The target is a predicted Fe-Mo cluster-binding protein of the NifX family, from bacteria.

Target sequence: MKIAISTSGTTLEADLDKRFGRAEKFVIYDLEKDTFEVIDNTQNLNLPQGAGIQAGKTIAGSGAGAIITGHVGPKAYTTLNSADIDIYFAEGGTIKSLVEDFKNNKLTKAEGPDKEGHWS

Starting antibody Fv: VH: QVQLVQSGAEVKKPGASVKVSCKASGYTFGSNKLNWMRQAPGQGLEWMGWIVMDFGVQTYADKFQGRVTFTLDTSISTAYMELSRLRSDDTAVYYCARLRLTSDTVESYWGQGTLVTVSS VL: DVVMTQSPLSLPVTLGQPASISCRSSQSLLYYNNNNYLHWYLQKPGQSPQLLIYLASNRASGVPDRFSGSGSGTDFTLKISRVEAEDVGVYYCMQNDSSSLTFGQGTKLEIK

Backbone model:
Amino acid sequence: MKIAISTSGTTLEADLDKRFGRAEKFVIYDLEKDTFEVIDNTQNLNLPQGAGIQAGKTIAGSGAGAIITGHVGPKAYTTLNSADIDIYFAEGGTIKSLVEDFKNNKLTKAEGPDKEGHWS
Amino acid sequence: QVQLVQSGAEVKKPGASVKVSCKASGYTFGSNKLNWMRQAPGQGLEWMGWIVMDFGVQTYADKFQGRVTFTLDTSISTAYMELSRLRSDDTAVYYCARLRLTSDTVESYWGQGTLVTVSS
Amino acid sequence: DVVMTQSPLSLPVTLGQPASISCRSSQSLLYYNNNNYLHWYLQKPGQSPQLLIYLASNRASGVPDRFSGSGSGTDFTLKISRVEAEDVGVYYCMQNDSSSLTFGQGTKLEIK
Repeated sequence: MKIAISTSGTTLEADLDKRFGRAEKFVIYDLEKDTFEVIDNTQNLNLPQGAGIQAGKTIAGSGAGAIITGHVGPKAYTTLNSADIDIYFAEGGTIKSLVEDFKNNKLTKAEGPDKEGHWS
Repeated sequence: QVQLVQSGAEVKKPGASVKVSCKASGYTFGSNKLNWMRQAPGQGLEWMGWIVMDFGVQTYADKFQGRVTFTLDTSISTAYMELSRLRSDDTAVYYCARLRLTSDTVESYWGQGTLVTVSS
Repeated sequence: DVVMTQSPLSLPVTLGQPASISCRSSQSLLYYNNNNYLHWYLQKPGQSPQLLIYLASNRASGVPDRFSGSGSGTDFTLKISRVEAEDVGVYYCMQNDSSSLTFGQGTKLEIK
């Protein structure tokens, strides 16, 4: 199984980018081989709308079955769900630590788009 | 209810191409991936790849990379599989299938199959 | 690439007797959500494959309770407690991960 993680960096020491559609990059981690690749998403950052849909298409083409990110809107959720990609929310951490958290079932699977923005 | 109806049997010569259609009807929630499989006479099932119906994102099995193309006509809810440079060992029944098998969703819908015979 | 290996490949059975089919995966099919993404299909003569068991042990709708699945990780078993004439066909295990699907070679069940 492969998982995707939204980030701005290129190594396992990079931090999570909590924004899904506007992340500069995705790490695609192969859980069976313990290898990874980096996919560039910077072409989509300046889209006036639809960044989540385009990021979702990018993840669907990567072979990932799950994405670790901080938030997804309704359109991004629909796109990912249409491609059978599970969504896991995280508050932060390095790519390496998030891979371990995923393996240990420490992350929360989304049951829908982020409907309860925490206004604090 | 999802139904998948495939085009009729075809006879081809070596070196030709074949294009099999798969028309989807009915509502489905949860999965837009359409798988393509084939089964040579007296042999097992072989996965060829999938396409995400709403977005046209393809994944091809390594064996077929470079010879197979999945396309869509979303206006008529129809997917196509085209296999080029046919050989005698491409003789098979070709299937389209919608498969989503999770704890939340159980979908297994298969087309009726399309026999493609490649002979000189 | 995930390799799925079934045994036996040919299974002659007397009516009313039990049958057992083994499936082994080259990689663990136990996902971190504690589900095994291993499924069993029956293809009756002249028909498209039909789902019997999903996620290793769950019977699909309409499947008789004489069919049961078990196993975890890399080793899985399909059992038929009493074989009936309608059970004739080819049985496939299938794995699905996020990037591929893989079928076993098939087990042809016949009434002897």

All structures and binding effects here come from computation, not experiment.

Does L:p.Ala56Val outperform the starting design? (H: and L: mark the binder's heavy and light chains, each numbered sequentially; target residues have no prefix.)

Result: No, predicted performance is on par. Neither side chain at this CDR-L2 position keeps contact with the target. The start remains the parent sequence, the best design so far, on which each variant is built.

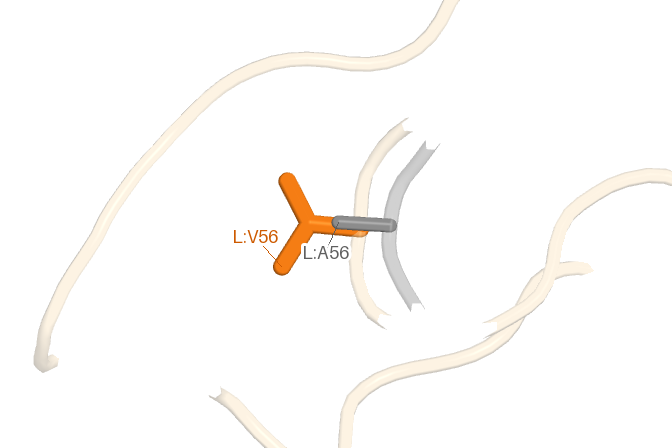
L:p.Ala56Val has no target residue close enough to draw; close-ups show old side chains in gray, new ones in orange and target residues in blue. Each close-up shows one of several predicted models, with close polar atoms joined by dashes; the text goes by what most predictions agree on, which may be fewer bonds.

Suppose we swap in H:p.Ser31Tyr. Is that an upgrade?

Result: No, the prediction is more of a wash. This CDR-H1 residue trades a hydrogen bond to Asp84 for packing against Thr79 and Ser82, while H:Lys33 loses its bond to the Ala83 backbone. Gains and losses may cancel.

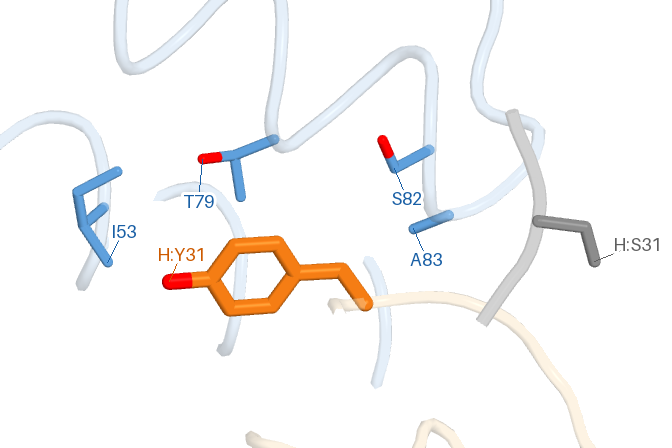
H:p.Ser31Tyr near Thr79, Ser82 and Ala83, with the old binder laid onto the new pose.

Would L:p.Tyr32Arg/L:p.Asp97Tyr be a step backward?

Result: No, a predicted step forward, and both edits join the parent sequence. In CDR-L1, L:Tyr32 lies against Leu31, Phe102 and Lys103. Arginine, rich in hydrogen-bond donors, stays against Phe102 and adds bonds to Tyr88, Asn105 and the backbones of Phe102 and Leu107.

In CDR-L3, L:Asp97 has no stable partner, whereas tyrosine rests against Met1 and Glu32 and hydrogen-bonds to the latter. A neutral donor plausibly suits that acidic neighbor better. Other contacts shift too, including a new H:Lys33 salt bridge to Asp84, and neither edit can take sole credit.

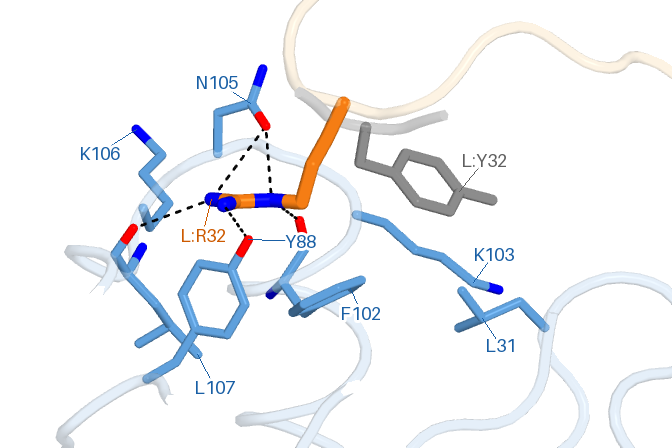
L:p.Tyr32Arg among Tyr88, Phe102, Asn105 and Leu107.

Does H:p.Val52Leu/L:p.Tyr97Phe outperform the parent sequence?

Result: No, it is predicted to underperform badly. In CDR-H2, valine touches Ser82 and Ala83, but the larger leucine keeps only Ala83. Lacking the hydroxyl, L:Phe97 holds Met1 but loses Glu32, and the H:Lys33 salt bridge also goes. Either edit could be responsible.

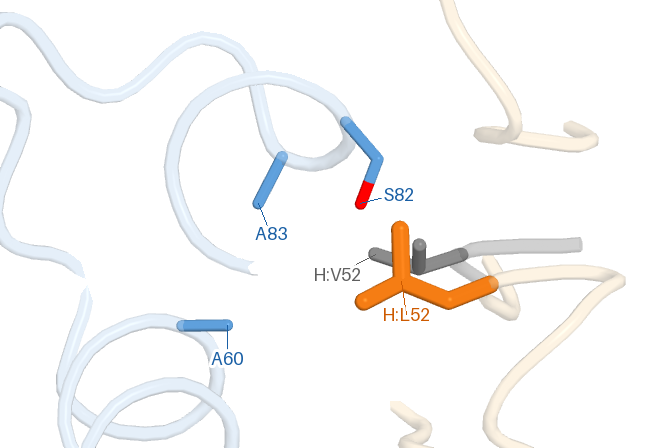
H:p.Val52Leu beside Ala60, Ser82 and Ala83.

Would swapping in H:p.Thr102Lys be an upgrade?

Result: Yes, a predicted upgrade, and it carries forward. Threonine makes no lasting contact from CDR-H3, while lysine forms salt bridges with Asp84 and Asp86. Reaching this acidic pair apparently outweighs both the like charge of nearby Lys109 and the loss of the H:Lys33 salt bridge.

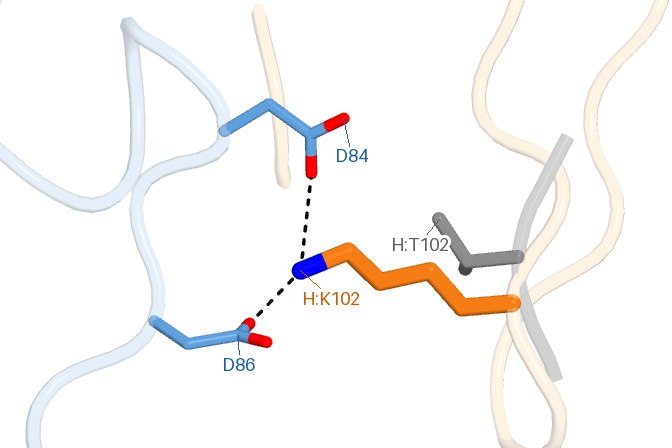
H:p.Thr102Lys with Asp84 and Asp86.

Would H:p.Lys33Ala set this binder back?

Result: Yes, predicted binding worsens sharply. The CDR-H1 lysine lies against Ala83 and Asp84; with alanine, the binder cannot be placed reliably. The long side chain may matter even without its salt bridge, though the uncertain structure cannot show why.

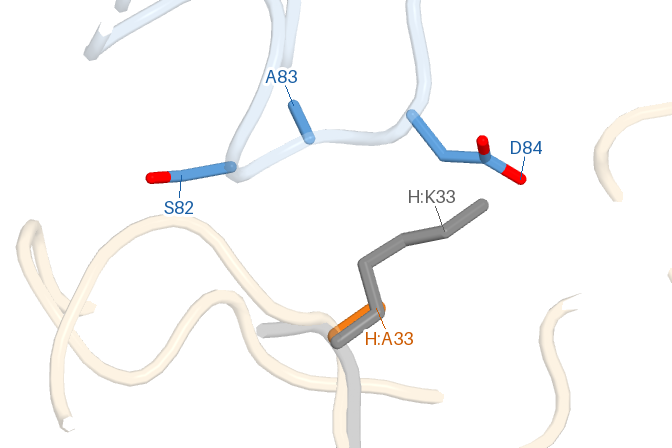
H:p.Lys33Ala laid onto the earlier design's pose, near Ser82, Ala83 and Asp84.

Is it fair to say that H:p.Arg100Leu beats the parent sequence?

Result: No, it underperforms in the model. This CDR-H3 arginine presses against Asp84 and forms a salt bridge with it. Leucine only grazes that residue, so the missing charge pair is a likely cause.

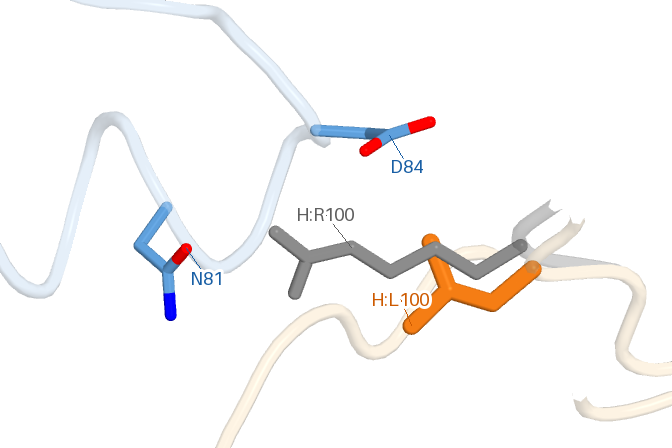
H:p.Arg100Leu beside Asn81 and Asp84.

Suppose we introduce L:p.Tyr97Ser. Is that an upgrade?

Result: No, a large predicted downgrade. Serine loses Glu32 and scarcely reaches Met1, while L:Tyr31 and L:Arg32 lose bonds to Tyr88 and the Leu107 backbone, respectively. A hydroxyl seems insufficient without a ring to supply reach and packing.

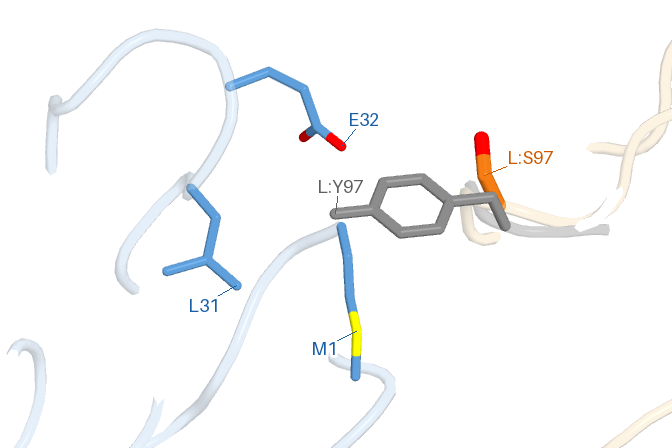
L:p.Tyr97Ser with Met1, Leu31 and Glu32.

Would H:p.Arg100Asp be a step backward?

Result: Yes, modelled binding worsens. The salt bridge to Asp84 disappears, and aspartate finds no stable partner. H:Lys102 also loses its bridge to Asp86, and L:Tyr97 its packing against Glu32. Since neutral leucine falls short too, this position probably benefits from positive charge.

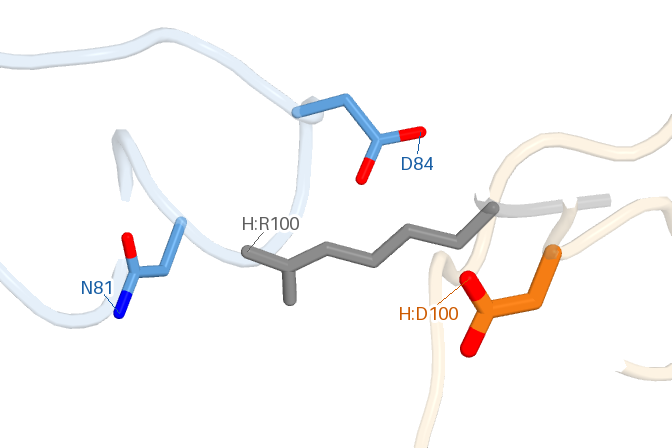
H:p.Arg100Asp beside Asn81 and Asp84.

Does H:p.Gly30Asn outperform the parent sequence?

Result: No, computed performance is about level, so glycine stays. It brushes Asn81 and Ser82 from CDR-H1, and asparagine merely brushes Asn81, suggesting little is at stake here.

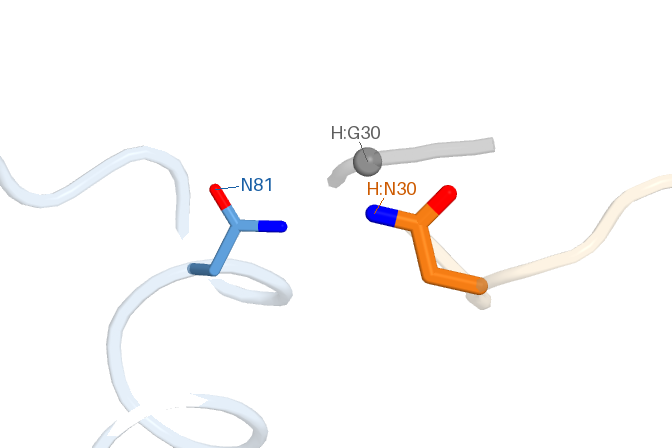
H:p.Gly30Asn near Asn81, with the old binder laid onto the new pose.

Would swapping in H:p.Phe29Ser/L:p.Asn33Pro be an upgrade?

Result: Yes, a predicted upgrade, and both edits are kept. Neither residue at H:29, in CDR-H1, holds on to the target, and both at L:33, in CDR-L1, only skim Asn105. Elsewhere, H:Ser31 gains a hydrogen bond to Asp84 as H:Lys102 loses its salt bridge there. These contacts do not explain the gain; altered loop shape is one possibility.

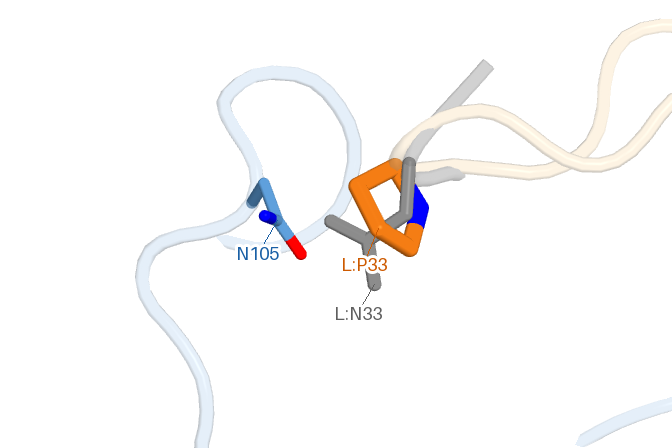
L:p.Asn33Pro next to Asn105.

Would H:p.Ser31Arg/H:p.Phe55Trp set the binder back?

Result: Yes, predicted binding is far worse. Arginine gives up serine's bond to Asp84 and hardly meets Ser82. In CDR-H2, tryptophan keeps phenylalanine's contacts with Lys57, Ala60 and Thr79 and adds Ala83, but H:Asn32 and H:Asp54 lose their hydrogen bonds to Ser82. Extra bulk from either edit may disturb that close fit.

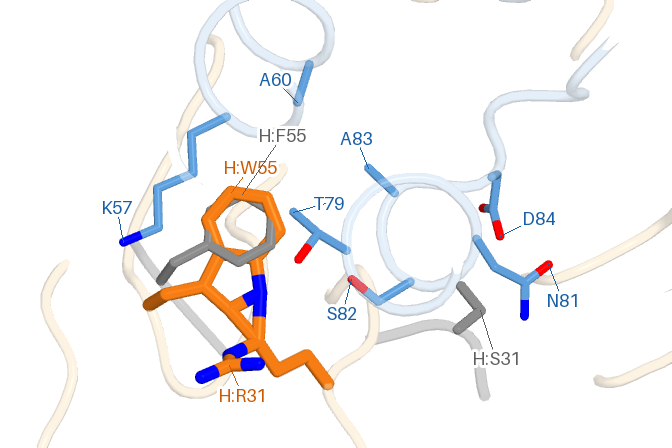
H:p.Ser31Arg/H:p.Phe55Trp with Lys57, Ala60, Thr79, Ser82 and Asp84.

Does H:p.Phe55Pro/L:p.Tyr31Phe beat the parent sequence?

Result: No, it is predicted to fall far behind. Proline retains Lys57 and Thr79 but loses Ala60, and neighboring H:Asp54 loses its bond to Ser82. In CDR-L1, phenylalanine still meets Met1 and Phe102 but cannot make tyrosine's hydrogen bonds to Asp86 and Tyr88. Both edits may contribute.

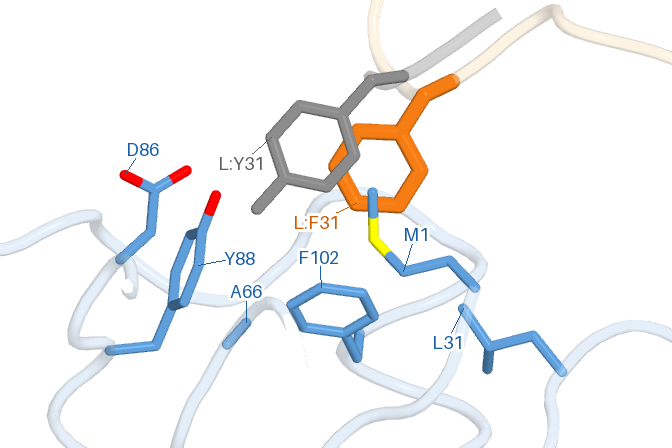
L:p.Tyr31Phe among Met1, Asp86, Tyr88 and Phe102.

Suppose we swap in L:p.Arg32Trp/L:p.Tyr97His. Is that an upgrade?

Result: No, a predicted downgrade. Tryptophan keeps arginine's hold on Lys103 and adds Leu31, but loses Phe102 and Asn105. Histidine preserves the Met1 contact and the Glu32 hydrogen bond, though not the packing against Glu32. New contacts elsewhere apparently fail to compensate.

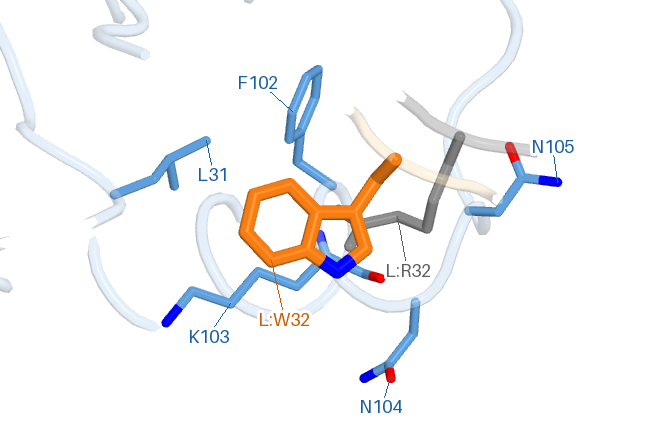
L:p.Arg32Trp near Leu31, Phe102, Lys103 and Asn105.

Would L:p.Ser99Gly be a step backward?

Result: No, the prediction is more like standing still, and serine stays. Glycine drops this CDR-L3 position's contact with Gly63, and H:Arg100 loses its bond to the Asn81 backbone. Both contacts seem dispensable.

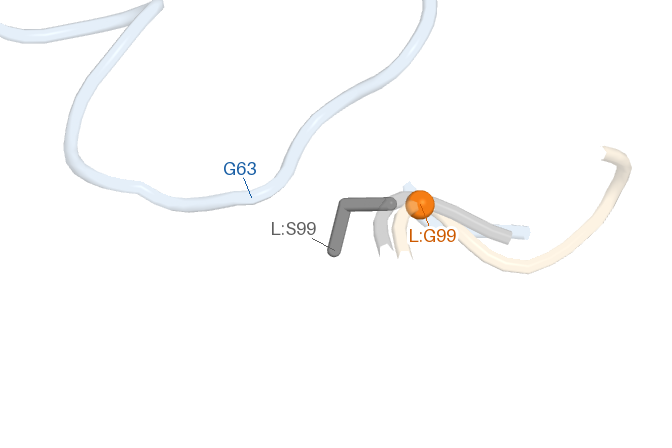
L:p.Ser99Gly beside Gly63.

Is it fair to say that H:p.Phe55Arg/H:p.Val57Tyr outperforms the parent sequence?

Result: No, it underperforms heavily in the model. Both original CDR-H2 residues nestle against Lys57 and Ala60, whereas the variant has no dependable placement. Positive charge near Lys57 or crowding by tyrosine could be at fault, but both ideas are conjecture.

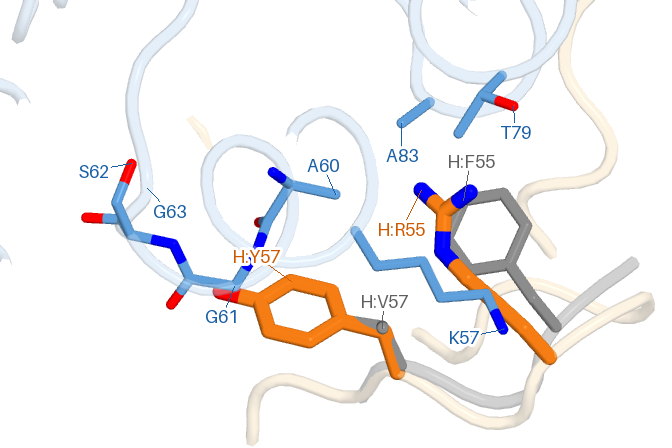
H:p.Phe55Arg/H:p.Val57Tyr laid onto the earlier design's pose, near Lys57, Ala60 and Thr79.

Would swapping in L:p.Gln27Trp/L:p.Arg32Trp be an upgrade?

Result: No, a computed downgrade. In CDR-L1, L:Trp27 leans on Glu32 just as glutamine does. L:Trp32 keeps only Asn105, losing arginine's bonds to the Phe102 and Lys103 backbones, and heavy-chain contacts around Asp84 rearrange. Both variants containing L:Trp32 fare worse, which hints at a preference for arginine, though neither isolates it.

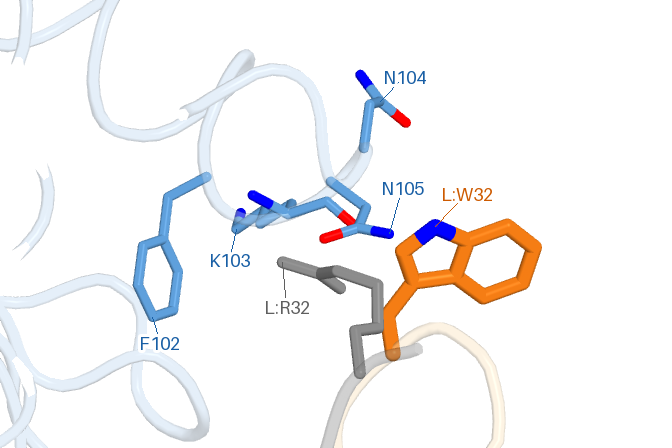
L:p.Arg32Trp with Phe102, Lys103, Asn104 and Asn105.

The best design overall carries H:p.Phe29Ser/H:p.Thr102Lys/L:p.Tyr32Arg/L:p.Asn33Pro/L:p.Asp97Tyr. It is predicted to bind far better than the start, with a confidently modelled interface.

Final sequence: VH: QVQLVQSGAEVKKPGASVKVSCKASGYTSGSNKLNWMRQAPGQGLEWMGWIVMDFGVQTYADKFQGRVTFTLDTSISTAYMELSRLRSDDTAVYYCARLRLKSDTVESYWGQGTLVTVSS VL: DVVMTQSPLSLPVTLGQPASISCRSSQSLLYRPNNNYLHWYLQKPGQSPQLLIYLASNRASGVPDRFSGSGSGTDFTLKISRVEAEDVGVYYCMQNYSSSLTFGQGTKLEIK

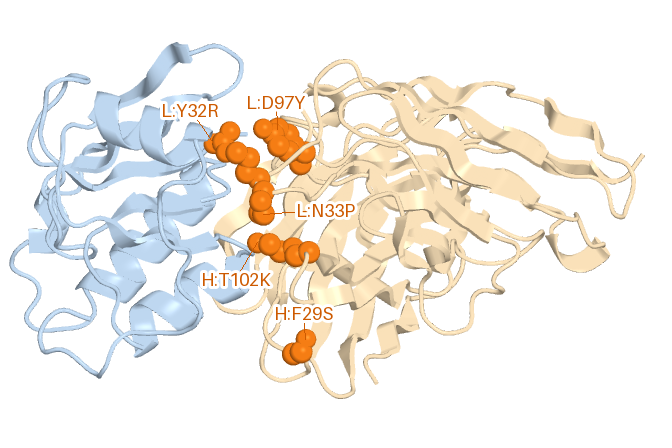
The final complex, with the target pale blue, the binder pale orange and side chains that differ from the start as orange spheres.

So what does this target want? The predictions favor long, positive side chains facing Asp84 and Asp86. H:Lys33, H:Arg100 and H:Lys102 each have support from single edits, as does L:Tyr97, which offers Met1 and Glu32 a ring tipped with a hydrogen-bond donor.

Paired edits suggest, less firmly, keeping L:Arg32 to bond with the backbone around Phe102, and L:Tyr31 to reach Asp86 and Tyr88. They also favor the hydrophobic H:Val52, H:Phe55 and H:Val57 against the helices bearing Ala60 and Ala83. H:Ser29 and L:Pro33 help as a pair, for unclear reasons.

The predictions argue against stripping positive side chains from the acidic patch or shrinking L:Tyr97 to serine. More tentatively, they discourage removing the contacting tyrosines' hydroxyls, placing tryptophan at L:32, and adding bulk, charge or proline to the hydrophobic positions of CDR-H2.